# Designing a minibinder against a DUF2442 domain

The binder covered a mixed surface on a DUF2442 domain-containing protein from Bacteroidota: a leucine-bearing stretch near the N-terminus, loops carrying tryptophans and charged residues, and helical segments offering phenylalanines and glutamates. All structures and outcomes here were computed, and none was tested experimentally.

Target: MTRNTLLIKVEQAEYVSDYQIRLTFSDGLTGTVDLKDEIWGEVFEPLKDINYFKNFTQDRWTIGWDCGADFAPEFLHALTKKQSKKAHTIG

Starting binder, 91 residues: GFTAEQIEDLIERVEKYKNKPRPHYQGGFEALDSIRPVIDELIKEMKLSKEEAEAYYKGYDDLYEHYFYGKSIENVDLLIARLKEILAELQ

Predicted structure:
């Protein structure tokens, strides 16, 4: 267990494709999150343009965009875990 | 025990939700829920009396009510002040 498990931070973010971003979190979780279904609400409207979406910025806590939209690191963390479980099926 | 970095992180997260307009932010529920266990652990580590602990929980409850409902931030500011006192003693 890492020292940062109490308050989660996005440490690295790299655009992959479409609405997908590879994230590394302060607790060691890493994965690719698909944000397509999470782009709703007036402030988030510019993110529907993929070229705008891919040019996100990052602070020490999370990713965001110049329009003022951002995602909570805890939300991104939970979504990354949820989507990762669907990808880890061993047959 | 808590480190100075962990207290700084907690202060920054409390200040963000005190100041962040809800429409600009996805995942507020997850973020605020992540703060409560940190407060619980801080109270436990400091071995606060019931009365001392109540002040911290009032700050958290008001942060939650402020973020979602625009309620008073007076107890949030008191929580921040208490956290800053703890930080000063760790440095």
């Amino acid at each position: 267990m890492t020292r940062n498990t109490l308050l989660i931070k996005v440490e690295q973010a790299e655009y992959v494709s479409d609405y997908q971003i590879r994230l590394t979190f302060s607790d060691g979780l890493t994965g690719t999150v698909d944000l397509k279904d999470e782009i709703w609400g007036e402030v988030f409207e510019p993110l529907k343009d993929i070229n705008y979406f891919k040019n996100f910025t990052q602070d020490r806590w999370t990713i965001g965009w110049d329009c003022g939209a951002d995602f909570a690191p805890e939300f991104l963390h939970a979504l990354t875990k949820k989507q990762s479980k669907k990808a880890h099926t061993i047959g | 025990g808590f480190t100075a970095e962990q207290i700084e992180d907690l202060i920054e997260r409390v200040e963000k939700y005190k100041n962040k307009p809800r429409p600009h932010y996805q995942g507020g529920f997850e973020a605020l829920d992540s703060i409560r266990p940190v407060i619980d652990e801080l109270i436990k580590e400091m071995k606060l009396s019931k009365e001392e602990a109540e002040a911290y929980y009032k700050g958290y409850d008001d942060l939650y009510e402020h973020y979602f409902y625009g309620k008073s931030i007076e107890n949030v500011d008191l929580l921040i002040a208490r956290l800053k006192e703890i930080l000063a003693e760790l440095q």

The starting binder's first helix lay against target L7, K9, R60 and W61. The following loop ran past target W40, F44 and D70, and the second helix met target E74 and F75. Mutations always refer to the binder. Each variant was built on the best design so far, called the reference, and compared with it.

## E12K + E30D + A31P

With E12K + E30D + A31P, predicted binding weakened sharply. Binder E12 had formed a salt bridge with target R60 and a hydrogen bond with target W61. Lysine lost both and set two positive charges together, probably unfavorably. The shorter binder D30 lost its packing against target E74 and F75, and the pose shifted.

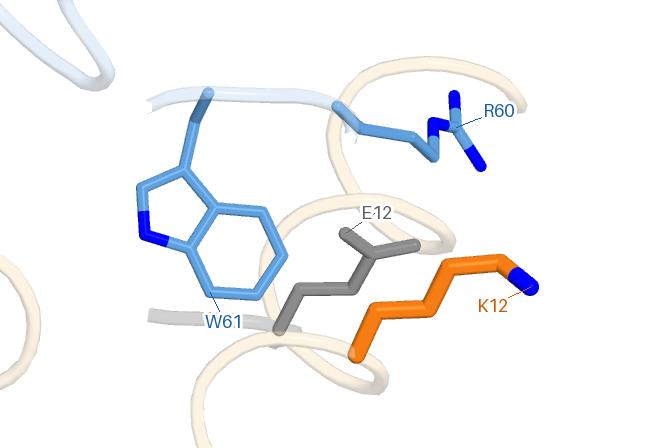
E12K beside target R60 and W61, with the old side chain gray, the new one orange and target residues blue. Dashes in these pictures mark polar contacts in a single prediction; the text goes by what most predictions agree on, which may be fewer bonds.

## L10V + E12K + G27S

For L10V + E12K + G27S, the modelled interface bound far worse. Lysine again faced target R60, while the smaller binder V10 hardly reached target L7. Binder S27 gained packing on target F75, but the recurring charge mismatch suggested that position 12 suited an acid.

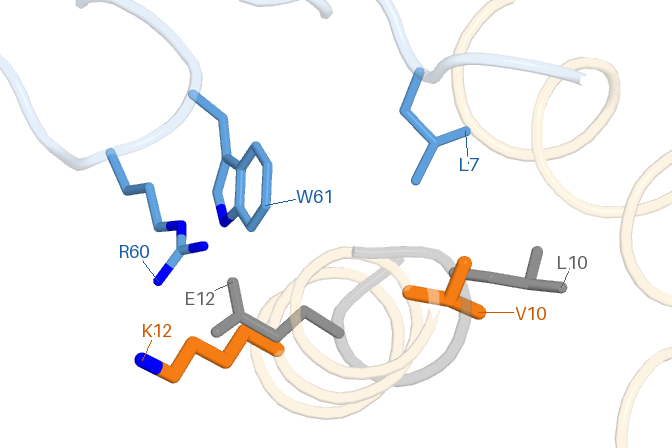
E12K and L10V with target L7, R60 and W61.

## Y25E + Q26H + S34A

The change Y25E + Q26H + S34A loosened the binder's predicted hold. Binder Q26 had nestled against target W40, F44 and F71, hydrogen-bonding to the surrounding backbone. In a shifted pose, histidine only grazed that area. Binder E25 left target D70, possibly through charge repulsion, and A34 could not hydrogen-bond to target E74.

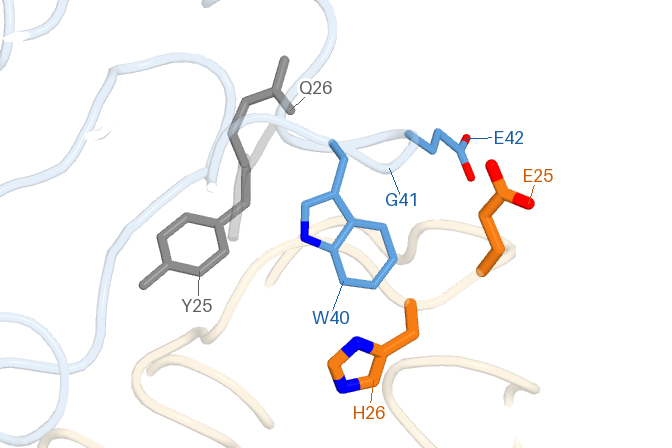
Q26H and Y25E near target W40, G41 and E42, with the old binder laid onto the new pose.

## T3I + R13L + H24D

Once T3I + R13L + H24D was made, expected binding fell far below the reference. Binder L13 kept packing on target W61 but gave up arginine's salt bridge with target E74. Binder D24 lost its packing on target V43 and its backbone hydrogen bond with target D70. Both moved the charge toward negative beside target acids, a plausible cost.

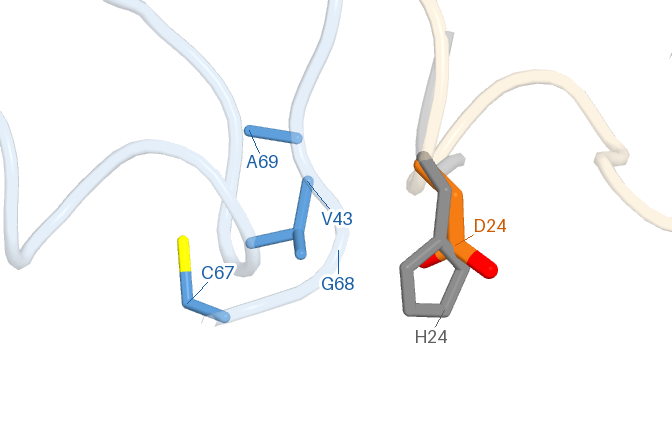
H24D with target V43, C67, G68 and A69.

## F2I + D9E + Y25K

Introducing F2I + D9E + Y25K lowered predicted binding. The longer acid at binder position 9 kept a salt bridge with target K9 but lost the one with R60, and binder I2 left target L6. Binder K25 gained a salt bridge with target D70, apparently too little compensation.

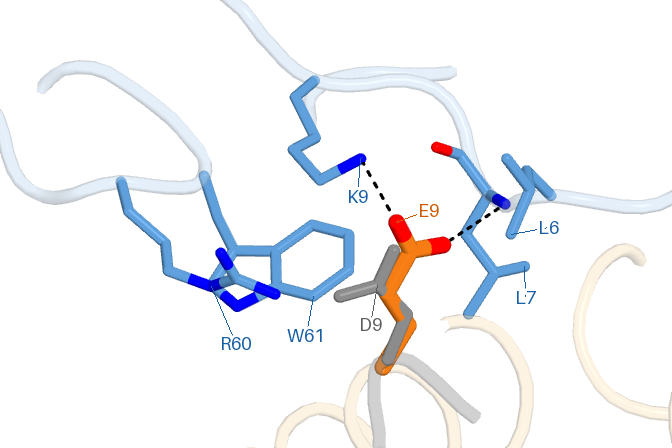
D9E with target L7, K9, R60 and W61.

## R13F + K16Y + A31N

Under R13F + K16Y + A31N, computed binding suffered badly. Both new aromatics packed on target W61, and binder N31 on target A72 and E74. However, the salt bridges from binder R13 to target E74 and binder K16 to target D70 disappeared. Extra packing seemed a poor substitute for charge pairing here.

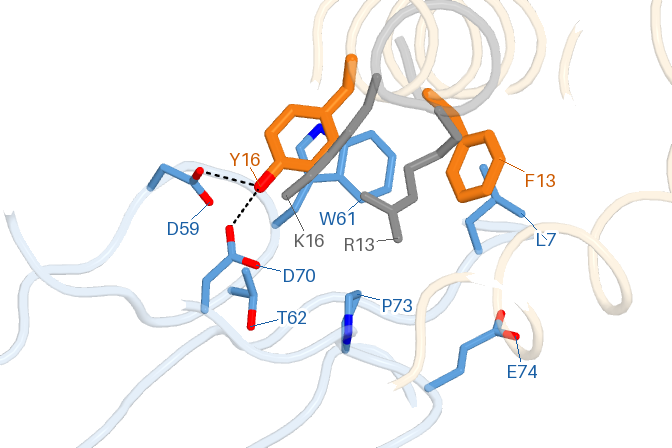
R13F and K16Y with target L7, W61, D70 and E74.

## L10V + E12P + Y25E

With L10V + E12P + Y25E, predicted binding weakened greatly and the pose moved. Binder V10 and P12 made no lasting target contact, and proline may also have distorted the first helix. Binder E25 again abandoned target D70.

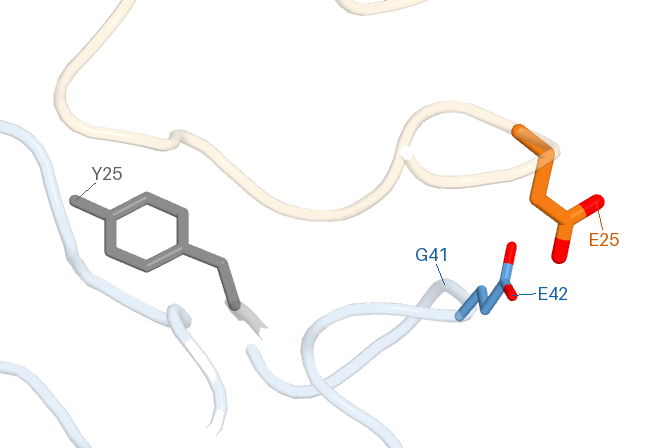
Y25E near target G41 and E42, with the old binder laid onto the new pose.

## H24Q + Y25N + E85A

For H24Q + Y25N + E85A, the modelled interface bound better, and this variant became the reference. Binder Q24 kept the backbone hydrogen bond with target D70 but lost packing on V43. Binder N25 still rested on target D70, and position 85 lay outside the interface. These contacts did not explain the gain.

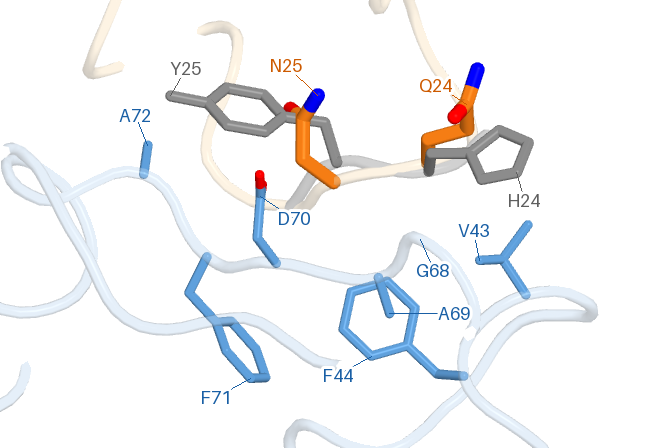
H24Q and Y25N with target V43, F44 and D70.

## K20R + R22K + V38A

The change K20R + R22K + V38A made the predicted hold much looser. Binder R20 preserved lysine's bonds to target G68 and D70, and position 22 made no lasting contact. Binder A38 touched target L6 instead of L7. Losing valine's hydrophobic bulk may have mattered, though the contacts changed little for so large a drop.

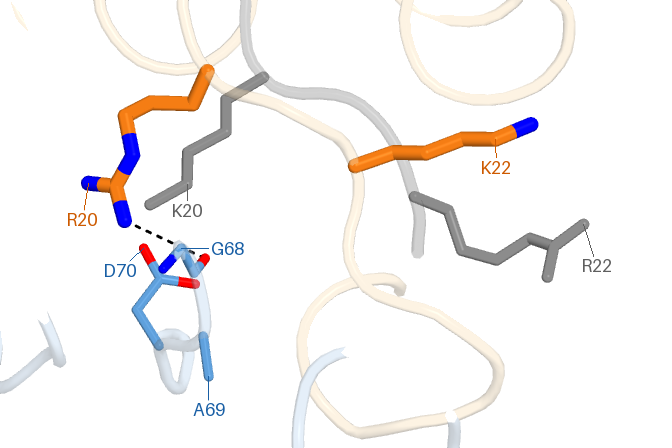
K20R and R22K near target G68, A69 and D70.

## R22K + Q26Y + I73E

Once R22K + Q26Y + I73E was made, expected binding decreased steeply. The pose shifted, and binder Y26 packed only on target W40, without glutamine's hydrogen bonds. Binder Q24 also lost its backbone bond with target D70. Neither of the other mutated positions contacted the target.

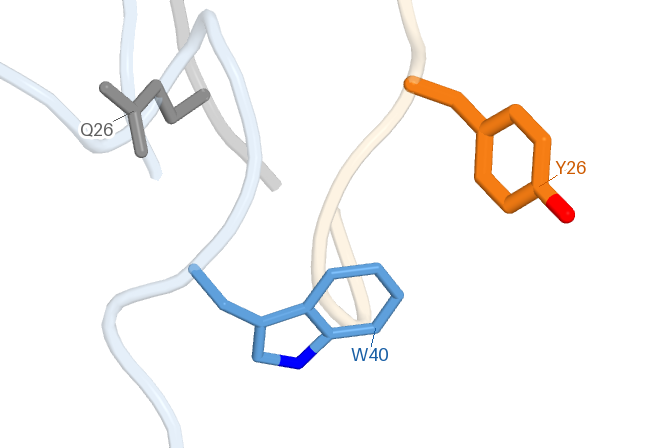
Q26Y beside target W40, with the old binder laid onto the new pose.

## Q6N + R22K + Q26Y

Introducing Q6N + R22K + Q26Y reduced predicted binding. Binder N6 reached target R3, and Y26 packed on target W40 and F75, but binder positions 24 and 26 again lost their hydrogen bonds. Because R22K accompanied tyrosine both times, neither could be blamed alone.

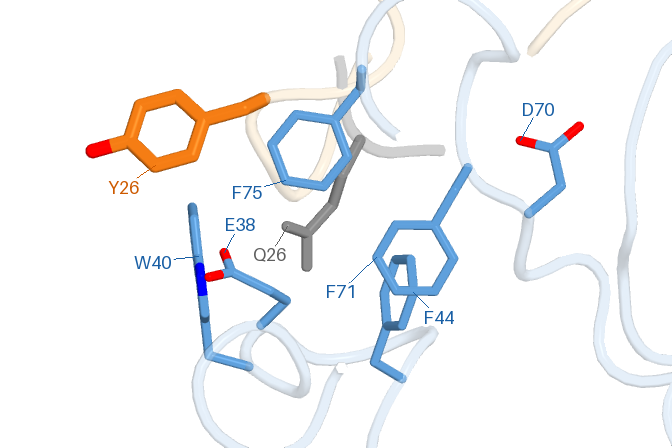
Q26Y with target W40, F44, D70 and F75.

## F2I + Q26A + E45K

Under F2I + Q26A + E45K, computed binding suffered heavily and the pose changed. Binder positions 2 and 45 made no stable contact before or after. Binder A26 merely brushed target G41, suggesting that a methyl group was too small for the aromatic site glutamine had occupied.

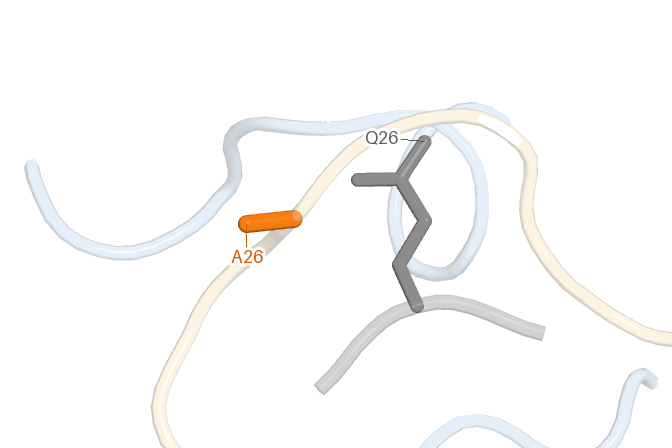
Q26A, with the old binder laid onto the new pose and no target residue close enough to draw.

## Q26Y + F29E + S34A

With Q26Y + F29E + S34A, predicted binding improved, giving a new reference. This time binder Y26 packed on target F44 and D70 and kept the backbone bond with A72. Its neighbors rearranged: binder Q24 hydrogen-bonded to the backbone of target E42 and V43, while N25 took over bonds to target E38 and W40. Binder A34 still packed on target E74, and E29 made no lasting contact. Tyrosine's value apparently depended on its surroundings.

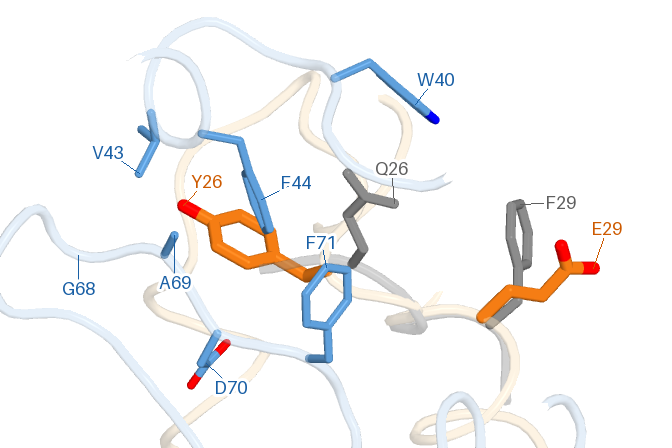
Q26Y and F29E near target W40, F44, D70 and F71.

## G1Q + K16R + V38A

For G1Q + K16R + V38A, the modelled interface bound worse. Binder R16 kept the salt bridge with target D70 and added one with D59. However, binder A38 lost target L7, and N25 lost its backbone bond with target W40, perhaps outweighing that gain.

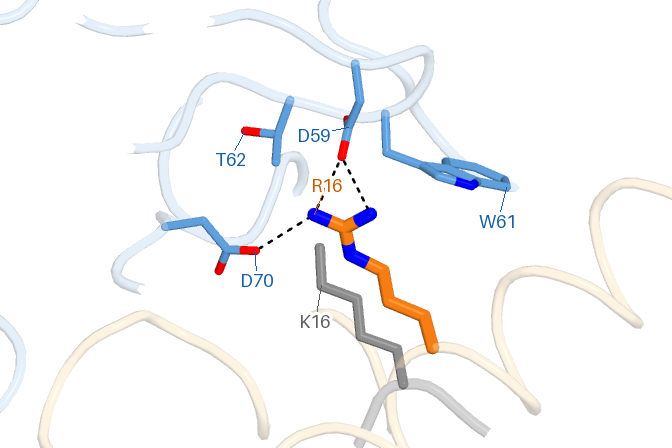
K16R with target D59, W61, T62 and D70.

## K20R + G27S + P37K

The change K20R + G27S + P37K loosened the predicted hold. Binder R20 still paired with target D70, and K37 stayed off the interface. Binder S27 gained contacts with target F71, A72 and F75, but Q24 lost target G41 and E42. Replacing the flexible glycine may have unsettled the loop.

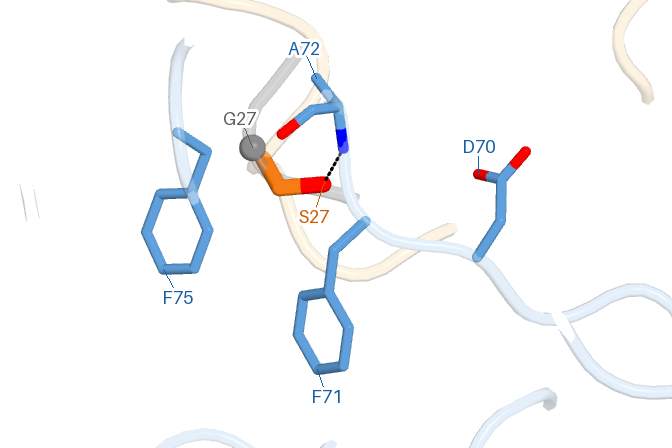
G27S with target D70, F71, A72 and F75.

## N25P + L32I + V38A

Once N25P + L32I + V38A was made, expected binding dropped far below the reference. Proline, lacking both a backbone NH and a polar side chain, lost binder N25's bonds with target E38 and W40. Binder Q24's bonds to target E42 and V43 went too, and A38 again lost target L7.

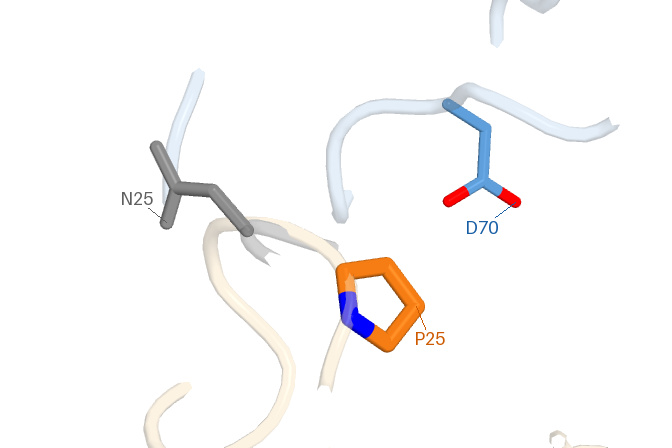
N25P near target D70, with the old binder laid onto the new pose.

## Q24I + N25I + E30V

Introducing Q24I + N25I + E30V lowered predicted binding. The isoleucines, whose side chains cannot hydrogen-bond, left the target's E38–V43 stretch and settled near target D70. Binder V30 kept target E74 but lost F75. This loop seemed better served by polar amides.

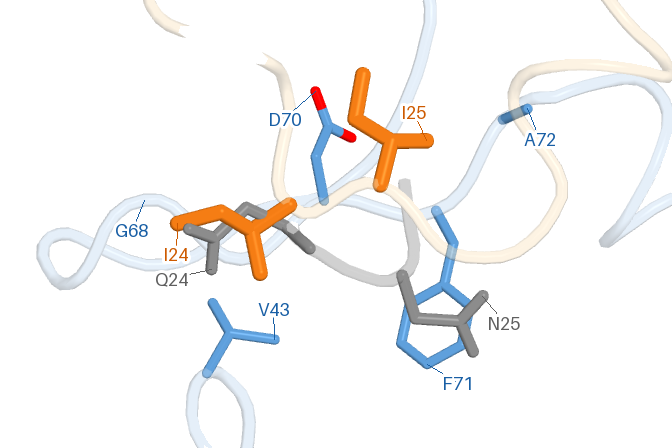
Q24I and N25I with target V43, D70 and A72, the old binder laid onto the new pose.

## D9N + Y26H + P37K

Under D9N + Y26H + P37K, computed binding was essentially unaffected, and the reference stayed. Binder N9 traded its salt bridges for a hydrogen bond with target R60. Binder H26 recovered the contacts glutamine once made, including target W40, F44 and F71, while Q24 lost target G41 and E42. Gains and losses may have cancelled.

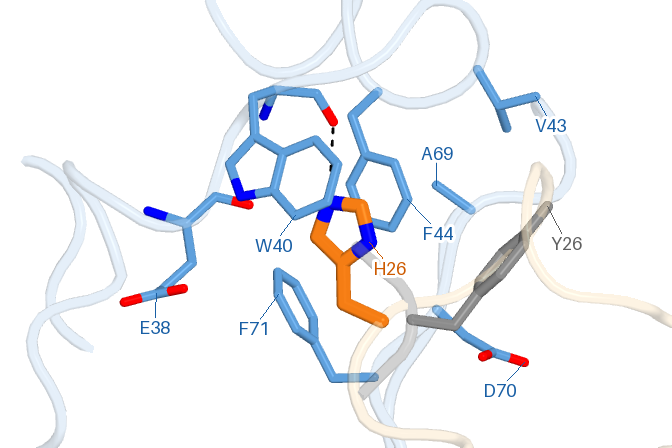
Y26H with target E38, W40, F44 and F71.

## D9R + N25R + A31Y

With D9R + N25R + A31Y, predicted binding weakened severely and the pose shifted. Arginine at binder position 9 removed the salt bridges with target K9 and R60, probably repelling both. Binder R25 scarcely reached target W40, and Q24 lost its bonds to target E42 and V43. Binder Y31's new packing on target D70, F71 and A72 did not compensate.

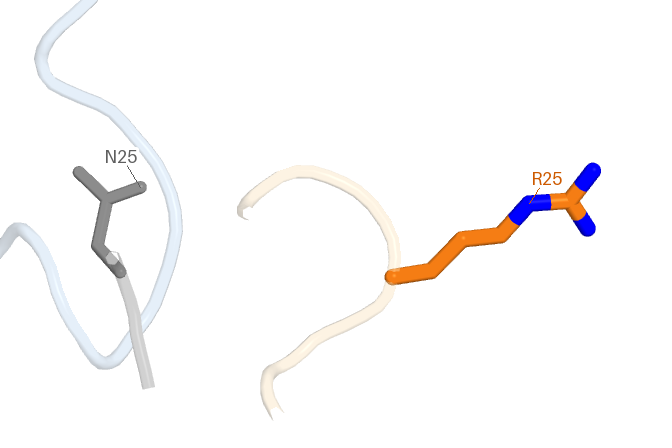
N25R, with the old binder laid onto the new pose and no target residue close enough to draw.

## The best design

The best design carried H24Q + Y25N + E85A and Q26Y + F29E + S34A. It was predicted to bind far better than the start, with a confidently modelled interface.

Final binder: GFTAEQIEDLIERVEKYKNKPRPQNYGGEEALDAIRPVIDELIKEMKLSKEEAEAYYKGYDDLYEHYFYGKSIENVDLLIARLKAILAELQ

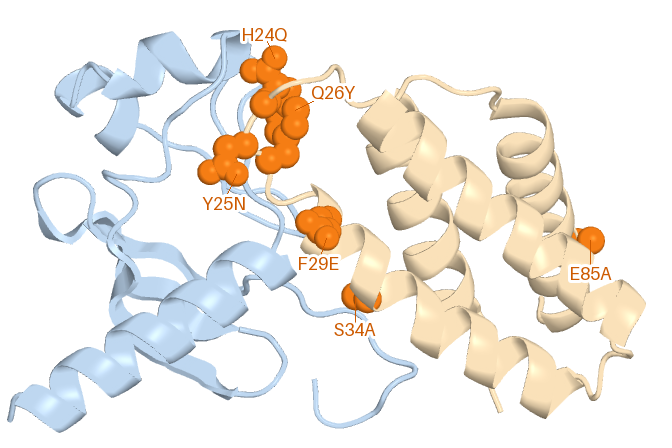
The final complex, with the target pale blue, the binder pale orange and side chains differing from the start as orange spheres.

## What the target wants

Since mutations came in groups, these preferences remain inferences. Along the first helix and just beyond it, the predictions favored matched charges: binder E5, D9 and E12 facing target K9 and R60, and binder R13, K16 and K20 facing target E74 and D70. Asparagine was tolerated at position 9 in one combination.

In the binder's loop, they favored amides at 24 and 25, bonding to the target's E38–V43 stretch, and a sizeable residue at 26 against target F44. Glutamine, histidine and tyrosine could each serve there, depending on context. They also favored keeping binder L10 and V38 near target L7, and E30 against target E74 and F75.

The predictions disfavored positive charge at binder positions 9 and 12, loss of R13, acids at 24 or 25, proline at 12 or 25, and alanine at 26 or 38.